# A nanobody against a putative nucleic acid-binding protein

The target is a putative nucleic acid-binding protein from Verrucomicrobiota: MINGLLVDSSFYIDRLRQGRDPLHDLAALSEDWEILTCGVIMVEVCRGFREAKARDRFHEAFSTMIILPTTPKLWQKVMELAWHMDRQGKPMQVTDLTIAASALAVNACLLTKDSDFSRVPGLQILTDLPQ

The starting nanobody, numbered sequentially, is: QVQLVESGGGSVQAGGSLRLSCAASGYTFEYGLIAWFRQAPGKGDERVAVIQTFFGVTNYADSVKGRFTISQDNAKNTVYLQMNSLKPEDTALYYCASAETVINGKADYNWGQGTQVTVSS

Here is the predicted structure of the unmutated complex.
Amino acid sequence: MINGLLVDSSFYIDRLRQGRDPLHDLAALSEDWEILTCGVIMVEVCRGFREAKARDRFHEAFSTMIILPTTPKLWQKVMELAWHMDRQGKPMQVTDLTIAASALAVNACLLTKDSDFSRVPGLQILTDLPQ
Amino acid sequence: QVQLVESGGGSVQAGGSLRLSCAASGYTFEYGLIAWFRQAPGKGDERVAVIQTFFGVTNYADSVKGRFTISQDNAKNTVYLQMNSLKPEDTALYYCASAETVINGKADYNWGQGTQVTVSS
């Protein structure tokens, strides 16, 4: 069974800050993993580049991935999740809730360096690349 | 504190069916991961079914796929395990567990006490 891996912005940013190429690291993953992205992640990563050439390289890479859609039905689930998280005293940014809901909707693992995602019930988290 | 109470176990002949229930107090099943485990004599624990309740996404062990169905009733704060086409090999102590999040394949489960299922040939 192929496993979905939704790669959070924090993983990309963390690797880039280390002087490493996250696209190269992801290309080395075994065939058991399907790399996923979504619009929020694409925007968050690409907006951080100072140079258009680097931005365009990442935009092109994202365009080759499976891009999970943010449908009206997903937004309804994000609204429900946000309301629930607020009532638990664990508020999260809408962008992070959208990323979490996207992973939950397709039973994907979320690869992230942001520990705030551990607050989300039912989420499967990896803190570094799977072997 | 979170308490999980299983029910619906018992004895049944091979080919029969049982429905197990897991009712929670101090925890709302609607937002989480709930799993059914079983411990057979001479074997370790086996996770037989999992439901991620927010989207209703389910997973099953190969040994029970097609025969067992996990489901939820949020109004009763209860998760069910429908077990069909039972085999003597399904004889075990069945218990439910709940977790909020799984990190690097690890979860801190809250465990129920279990309900015995015995399948005779």
């Amino acid at each position: 069974m192929i496993n979905g891996l939704l790669v959070d912005s924090s993983f990309y940013i963390d690797r880039l800050r280390q002087g490493r190429d996250p696209l190269h690291d992801l290309a080395a993953l075994s065939e058991d993993w399907e790399i996923l992205t979504c619009g929020v992640i694409m925007v968050e990563v690409c907006r951080g580049f100072r140079e258009a050439k680097a931005r365009d390289r990442f935009h092109e890479a994202f365009s080759t991935m499976i891009i999970l859609p943010t449908t009206p039905k997903l937004w309804q689930k994000v609204m429900e999740l946000a309301w629930h998280m607020d009532r638990q005293g664990k508020p999260m940014q809408v962008t992070d809730l959208t990323i979490a809901a996207s992973a939950l909707a397709v039973n994907a693992c979320l690869l992230t360096k942001d520990s705030d995602f551990s607050r989300v019930p039912g989420l499967q988290i990896l803190t570094d690349l799977p072997q | 504190q979170v308490q999980l109470v299983e029910s619906g176990g018992g004895s049944v002949q091979a080919g029969g069916s049982l429905r197990l229930s897991c009712a929670a107090s101090g925890y709302t099943f609607e937002y989480g991961l709930i799993a059914w485990f079983r411990q057979a004599p001479g074997k370790g624990d086996e996770r037989v079914a999992v439901i991620q309740t927010f989207f209703g996404v389910t997973n099953y062990a190969d040994s029970v796929k097609g025969r067992f169905t996990i489901s939820q009733d949020n109004a009763k704060n209860t998760v069910y395990l429908q077990m069909n086409s039972l085999k003597p090999e399904d004889t075990a102590l069945y218990y439910c567990a709940s977790a909020e999040t799984v990190i690097n394949g690890k979860a801190d489960y809250n465990w129920g006490q279990g309900t015995q299922v015995t399948v005779s040939s």

All structures and binding effects described here are computed, not measured.

## The target's Pro121 loop and Glu80 helix

The first candidate is Tyr31Phe/Glu100Leu/Thr101Asn. Binder Tyr31 rests against target His84 and Pro121, Glu100 pairs its backbone with target Gly122, and Thr101 hydrogen-bonds to the backbone of target Ser118 and Val120. The variant is predicted to be an improved binder and becomes the running best. Those contacts persist, while Leu100 reaches target Pro121 and Asn101 settles against target Gly122 and Leu123. Leucine plausibly suits the nonpolar proline ring better than glutamate does, though the three mutations share the credit.

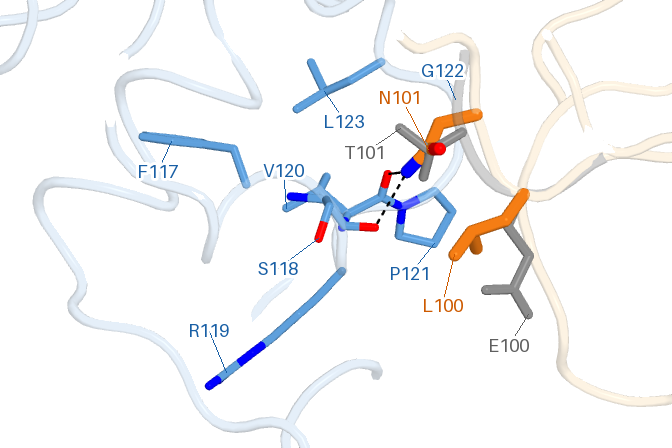
Thr101Asn and Glu100Leu beside target Phe117 to Leu123, with old side chains gray, new ones orange and target residues blue. In every panel, a dashed line is a polar contact in that particular model; a bond that most other predictions lack is treated as absent in the text.

Glu30Lys/Thr58Ala changes a glutamate that grazes target His84 and Gln88 and a threonine with no lasting contact. The pair seems to help predicted binding and is carried forward. Binder Lys30 forms a salt bridge with target Glu80, while Ala58 makes no lasting contact. Charge complementarity is the likelier explanation.

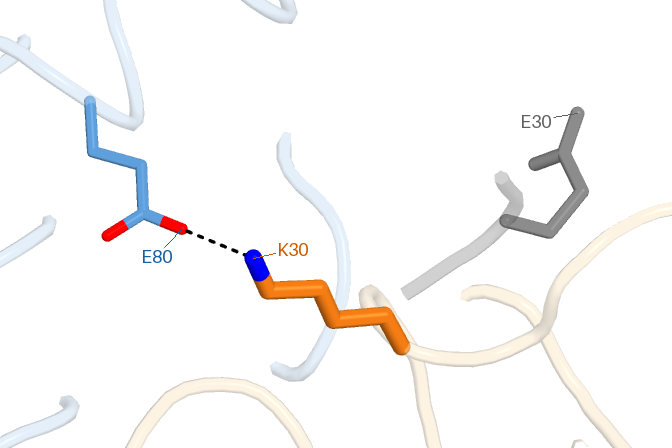
Glu30Lys near target Glu80, with the old binder laid onto the new pose.

In Phe54Tyr/Ile103Leu, the original phenylalanine lies against target Lys77, Glu80 and Leu81, and the isoleucine against target Ser118 and Ile125. Put simply, the binder is expected to stick far less tightly. The model cannot place it reliably, so contacts offer no explanation for the cost of these conservative changes.

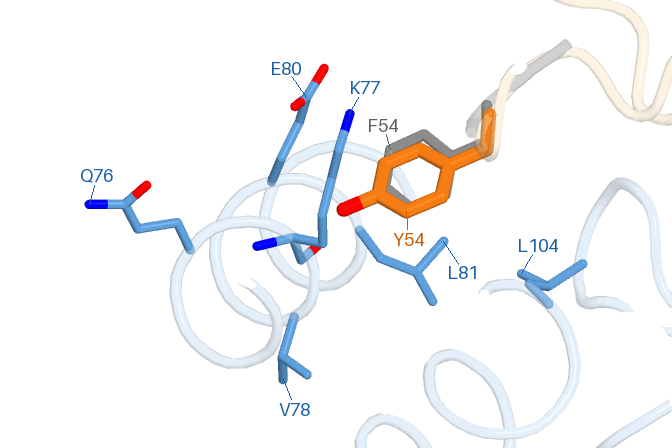
Phe54Tyr among target Lys77, Glu80, Leu81 and Leu104, with the variant laid onto the earlier pose.

Phe31Ile/Gly32Thr alters the CDR1 ring that meets target His84 and Pro121, and a glycine that skims target Pro121 and Gly122. This candidate is modelled as a severely compromised binder. Its position is uncertain, but two adjacent β-branched residues may distort the binder's loop.

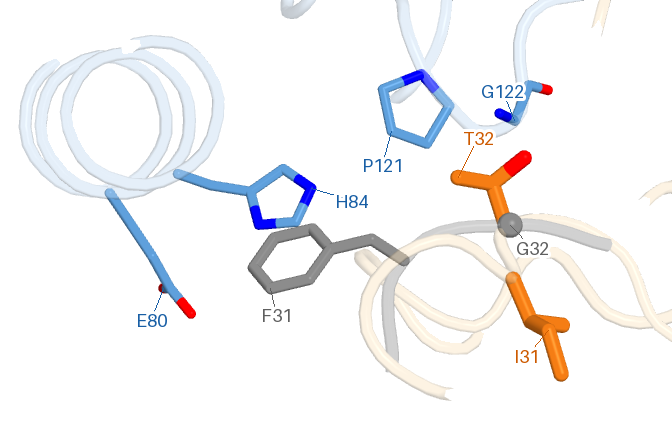
Phe31Ile/Gly32Thr near target His84, Pro121 and Gly122, with the variant laid onto the earlier pose.

## CDR3 and its partners in CDR1 and CDR2

Phe54Leu/Leu100Glu/Asn101Thr shrinks the side chain at target Lys77, Glu80 and Leu81, and restores the starting residues along target Ser118 to Leu123. The combination seems to hurt predicted binding badly. Binder Leu54 keeps target Lys77 and Leu81 but not Glu80, Glu100 loses target Pro121, and Gln52 loses its hydrogen bond to the backbone of target Leu104. This candidate alone cannot show which mutation is responsible.

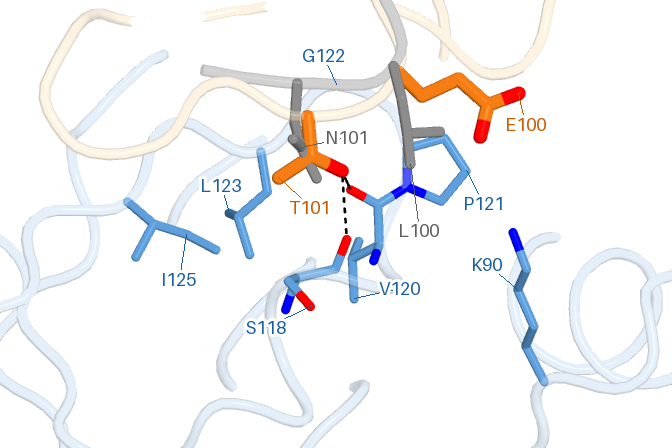
Asn101Thr and Leu100Glu beside target Ser118, Pro121, Gly122 and Ile125.

Phe31Tyr/Leu100Glu/Asn101Thr returns all three positions around target Pro121 to their starting residues. The computed hold on the target is much weaker. Binder Tyr31 gains a hydrogen bond to target Glu80, but Glu100 loses the proline contact and Thr101 no longer bonds to the target backbone. The new bond apparently cannot offset these losses.

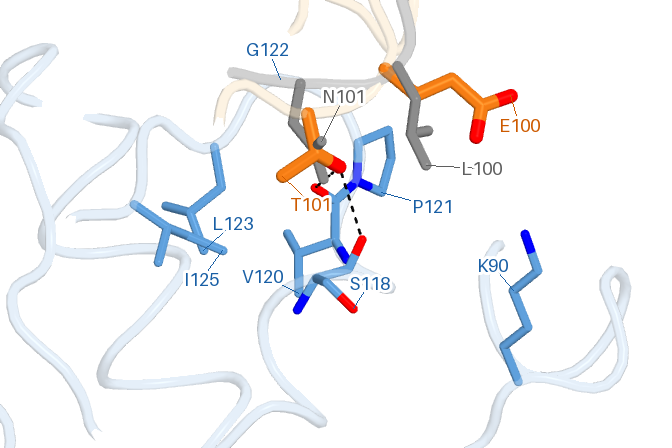
Asn101Thr and Leu100Glu near target Lys90, Ser118, Val120 and Pro121.

Gly32Trp/Leu100Ile changes two binder residues next to target Pro121 and Gly122, the glycine only lightly engaged. The variant is predicted to be a greatly compromised binder. Ile100 retains leucine's contacts, Trp32 finds no stable partner, and Asn101 slips off target Gly122. These small shifts hardly explain the loss, although tryptophan may strain a loop that needs glycine.

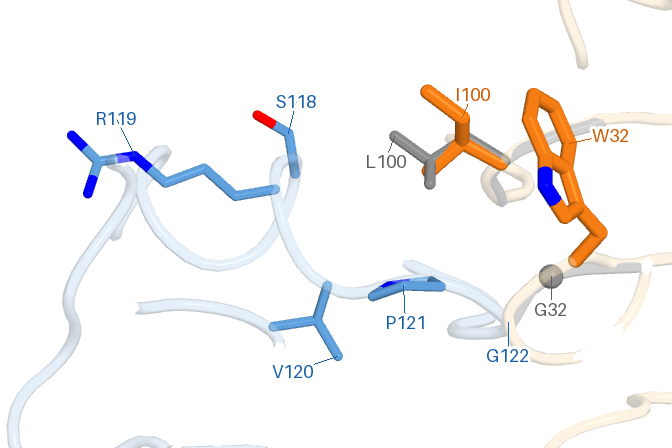
Leu100Ile and Gly32Trp beside target Ser118 to Gly122.

Asn101Tyr/Ile103Pro replaces the asparagine bonded to the backbone of target Ser118 and Val120, and the isoleucine against target Ile125. In the prediction, this seems to damage binding heavily. No dependable arrangement emerges. Tyrosine may be too large for the site, and proline may disrupt the backbone pairing of binder Val102 and Asn104 with the target's strand.

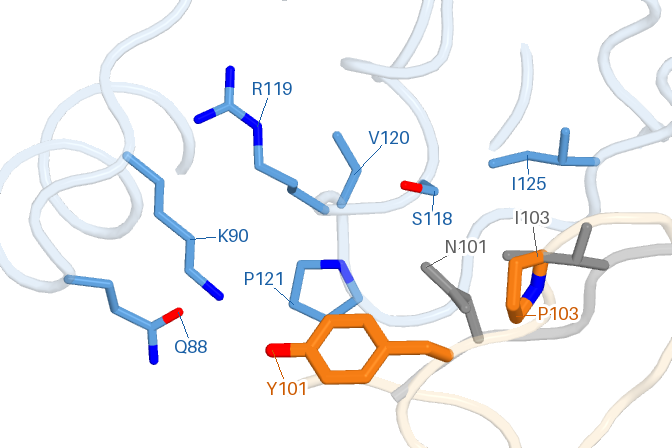
Asn101Tyr and Ile103Pro near target Lys90, Ser118, Val120 and Ile125.

## The helical face and the adjoining loop

Phe31Arg/Phe55Trp swaps the ring at target His84 and Pro121 and the ring at target Lys77, Leu104 and Ala105. The binder is expected to cling far more weakly. Its placement is unresolved, but a charge against proline or an oversized ring between the helices could be responsible.

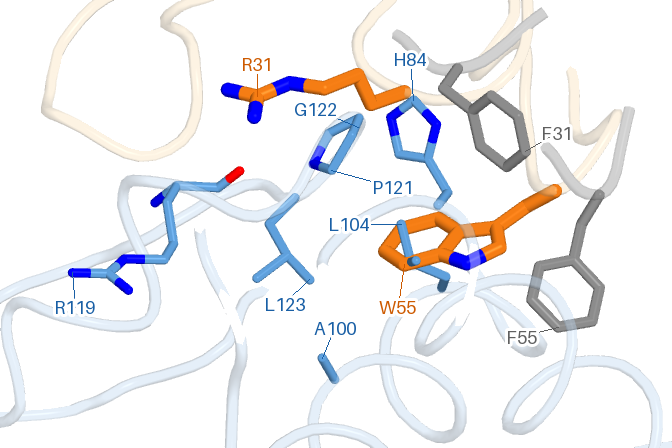
Phe55Trp and Phe31Arg near target His84, Leu104 and Pro121, with the variant laid onto the earlier pose.

Leu33Asn/Phe54Arg puts polar side chains where the binder touches target Gly122 and target Lys77, Glu80 and Leu81. The candidate is computed to be a much poorer binder. It docks elsewhere, with Asn33 hydrogen-bonding to target Glu34 and the Trp33 backbone, and Arg54 forming a salt bridge with target Glu60. Losing nonpolar side chains probably makes the original site less attractive.

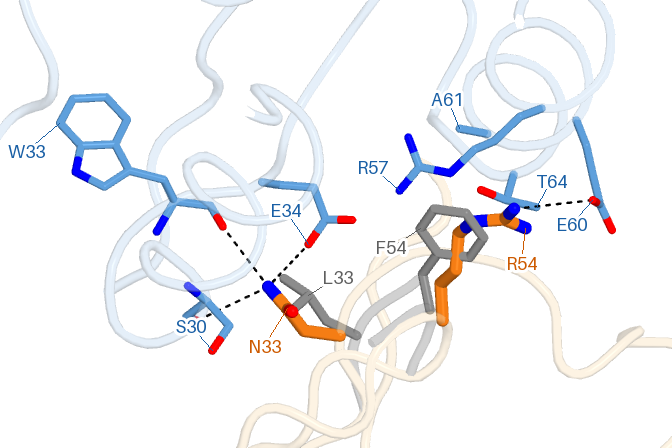
Phe54Arg and Leu33Asn near target Trp33, Glu34 and Glu60, with the old binder laid onto the new pose.

Leu100Glu/Asn101Thr reverts only the leucine on target Pro121 and the asparagine bonded to target Ser118 and Val120. This seems to harm predicted binding greatly. The proline contact and the hydrogen bonds from position 101 both vanish. The pair is therefore enough to cause a large loss, and may account for the earlier candidates that contain it.

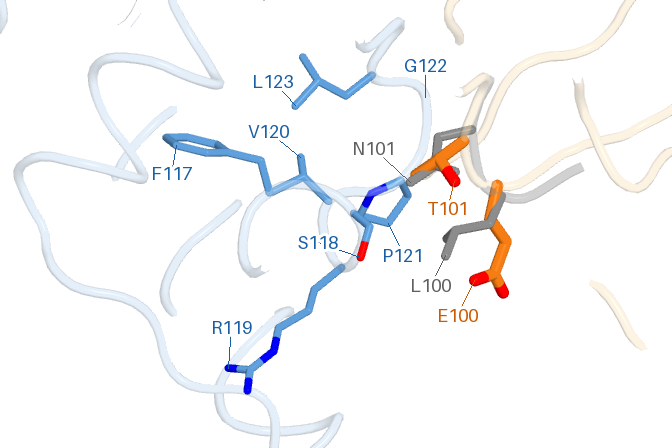
Asn101Thr and Leu100Glu along target Phe117 to Leu123.

Thr28Asp/Phe54Leu changes a threonine without a regular partner and the phenylalanine on target Lys77, Glu80 and Leu81. Put simply, the binder is predicted to stick more tightly, and this becomes the running best. Leu54 keeps target Lys77 and Leu81, binder Phe31 now also reaches Leu81, and Asp28 brushes target His84. The smaller leucine may make room for Phe31, which also reaches Leu81 in the earlier Leu54 candidate. The loss there probably stems from the CDR3 reversions.

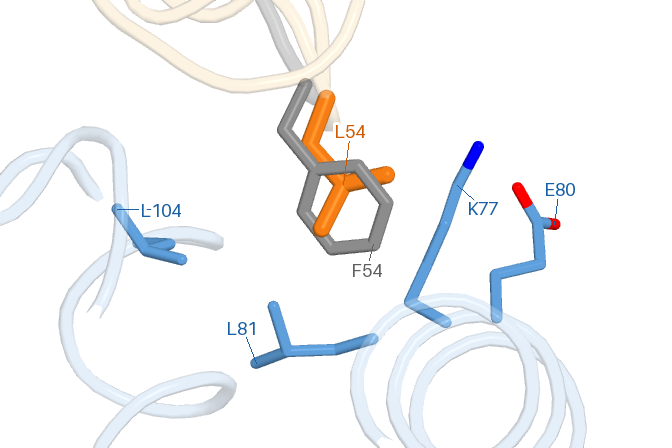
Phe54Leu among target Lys77, Glu80, Leu81 and Leu104.

## CDR2 around target Asn107

Val57Pro/Ala58Ser/Val102Ile alters a valine against target Asn107, an alanine just within reach of it, and a valine paired through its backbone with target Leu123 and Ile125. The variant is modelled as a compromised binder. Ile102 keeps the pairing and Ser58 remains marginal, but Pro57 leaves Asn107 and binder Phe31 loses target Leu81. Proline may reshape CDR2 unfavorably.

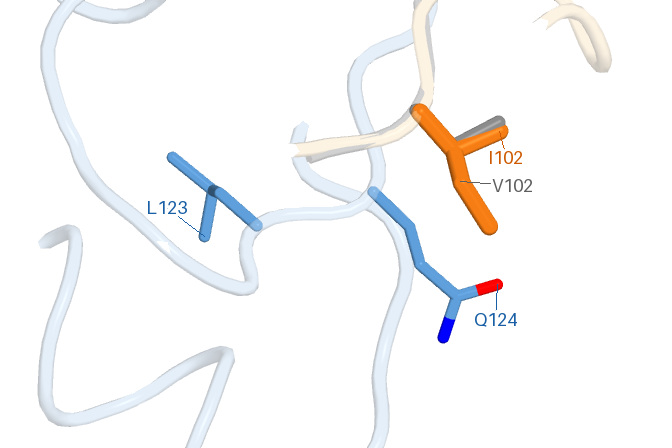
Val102Ile beside target Leu123 and Gln124.

Gln52Asn/Ala107Gly shortens a glutamine that bonds to the backbone of target Leu104 and touches target Gly122, and trims a CDR3 alanine with no lasting contact. The change seems to help predicted binding and is kept. Asn52 preserves those contacts and adds a hydrogen bond to target Asn107, which also gains bonds from binder Val50 and Asn59. The shorter amide may draw CDR2 closer, though an indirect effect of the glycine is possible.

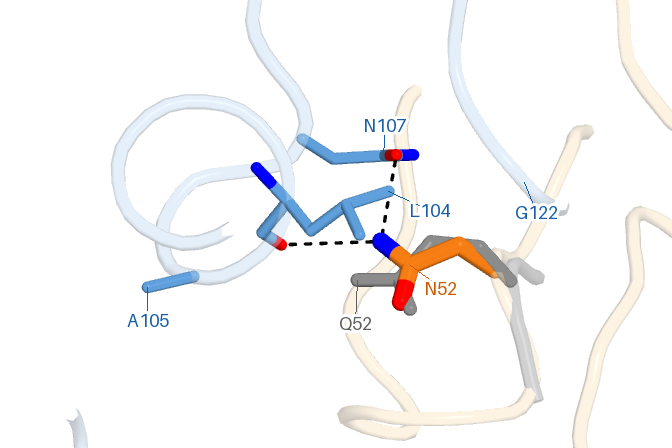
Gln52Asn among target Leu104, Ala105, Asn107 and Gly122.

Phe31Arg/Val50Asn/Ala58Thr replaces the ring on target Leu81, His84 and Pro121, a valine whose backbone bonds to target Asn107, and an alanine at that residue's fringe. The expected grip on the target is far looser. The model finds no trustworthy placement, as with the previous Arg31 candidate. This suggests that arginine suits the patch poorly, although it is never tested alone.

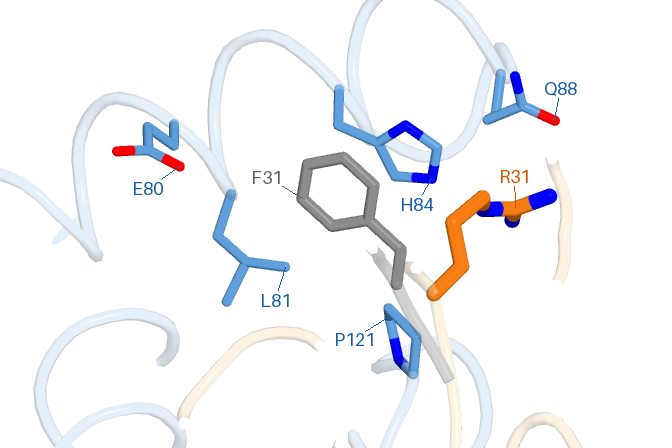
Phe31Arg near target Leu81, His84 and Pro121, with the variant laid onto the earlier pose.

## The interface as a whole

The best design combines Thr28Asp/Glu30Lys/Tyr31Phe/Gln52Asn/Phe54Leu/Thr58Ala/Glu100Leu/Thr101Asn/Ala107Gly. It has a confidently modelled interface and is predicted to bind far better than the starting nanobody.

Its sequence is: QVQLVESGGGSVQAGGSLRLSCAASGYDFKFGLIAWFRQAPGKGDERVAVINTLFGVANYADSVKGRFTISQDNAKNTVYLQMNSLKPEDTALYYCASALNVINGKGDYNWGQGTQVTVSS

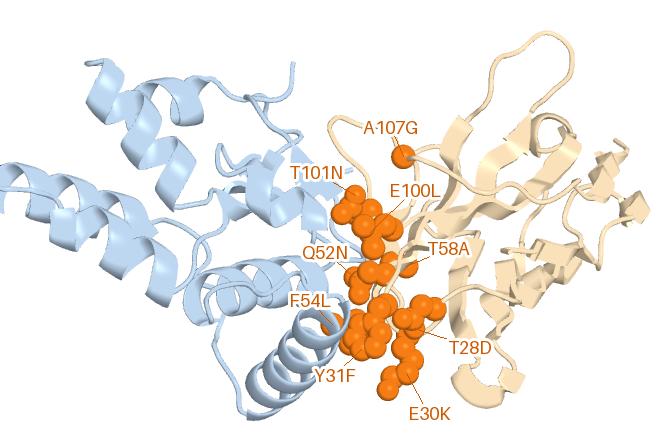
The final complex, with the target pale blue, the binder pale orange and side chains that differ from the start as orange spheres.

The predictions favor nonpolar side chains of moderate size over the target's helices and Pro121 loop. Binder Phe31 covers target Leu81, His84 and Pro121, Leu54 meets target Lys77 and Leu81, and Phe55 lies against target Leu74, Lys77, Ala101, Leu104 and Ala105. In CDR3, the best-supported feature is Leu100 on target Pro121 together with Asn101 bonded to the target backbone, followed by the backbone pairing of binder Val102 and Asn104 with the target's strand. Short amides at binder positions 52 and 59 suit target Asn107. Lysine at 30 is also favored, although its salt bridge to target Glu80 is not evident in the final model.

The predictions disfavor restoring Glu100 and Thr101 together. With less certainty, because each comes with other mutations, they also argue against arginine at binder positions 31 and 54, replacing Gly32, larger rings at 54, 55 and 101, and proline at 57 or 103.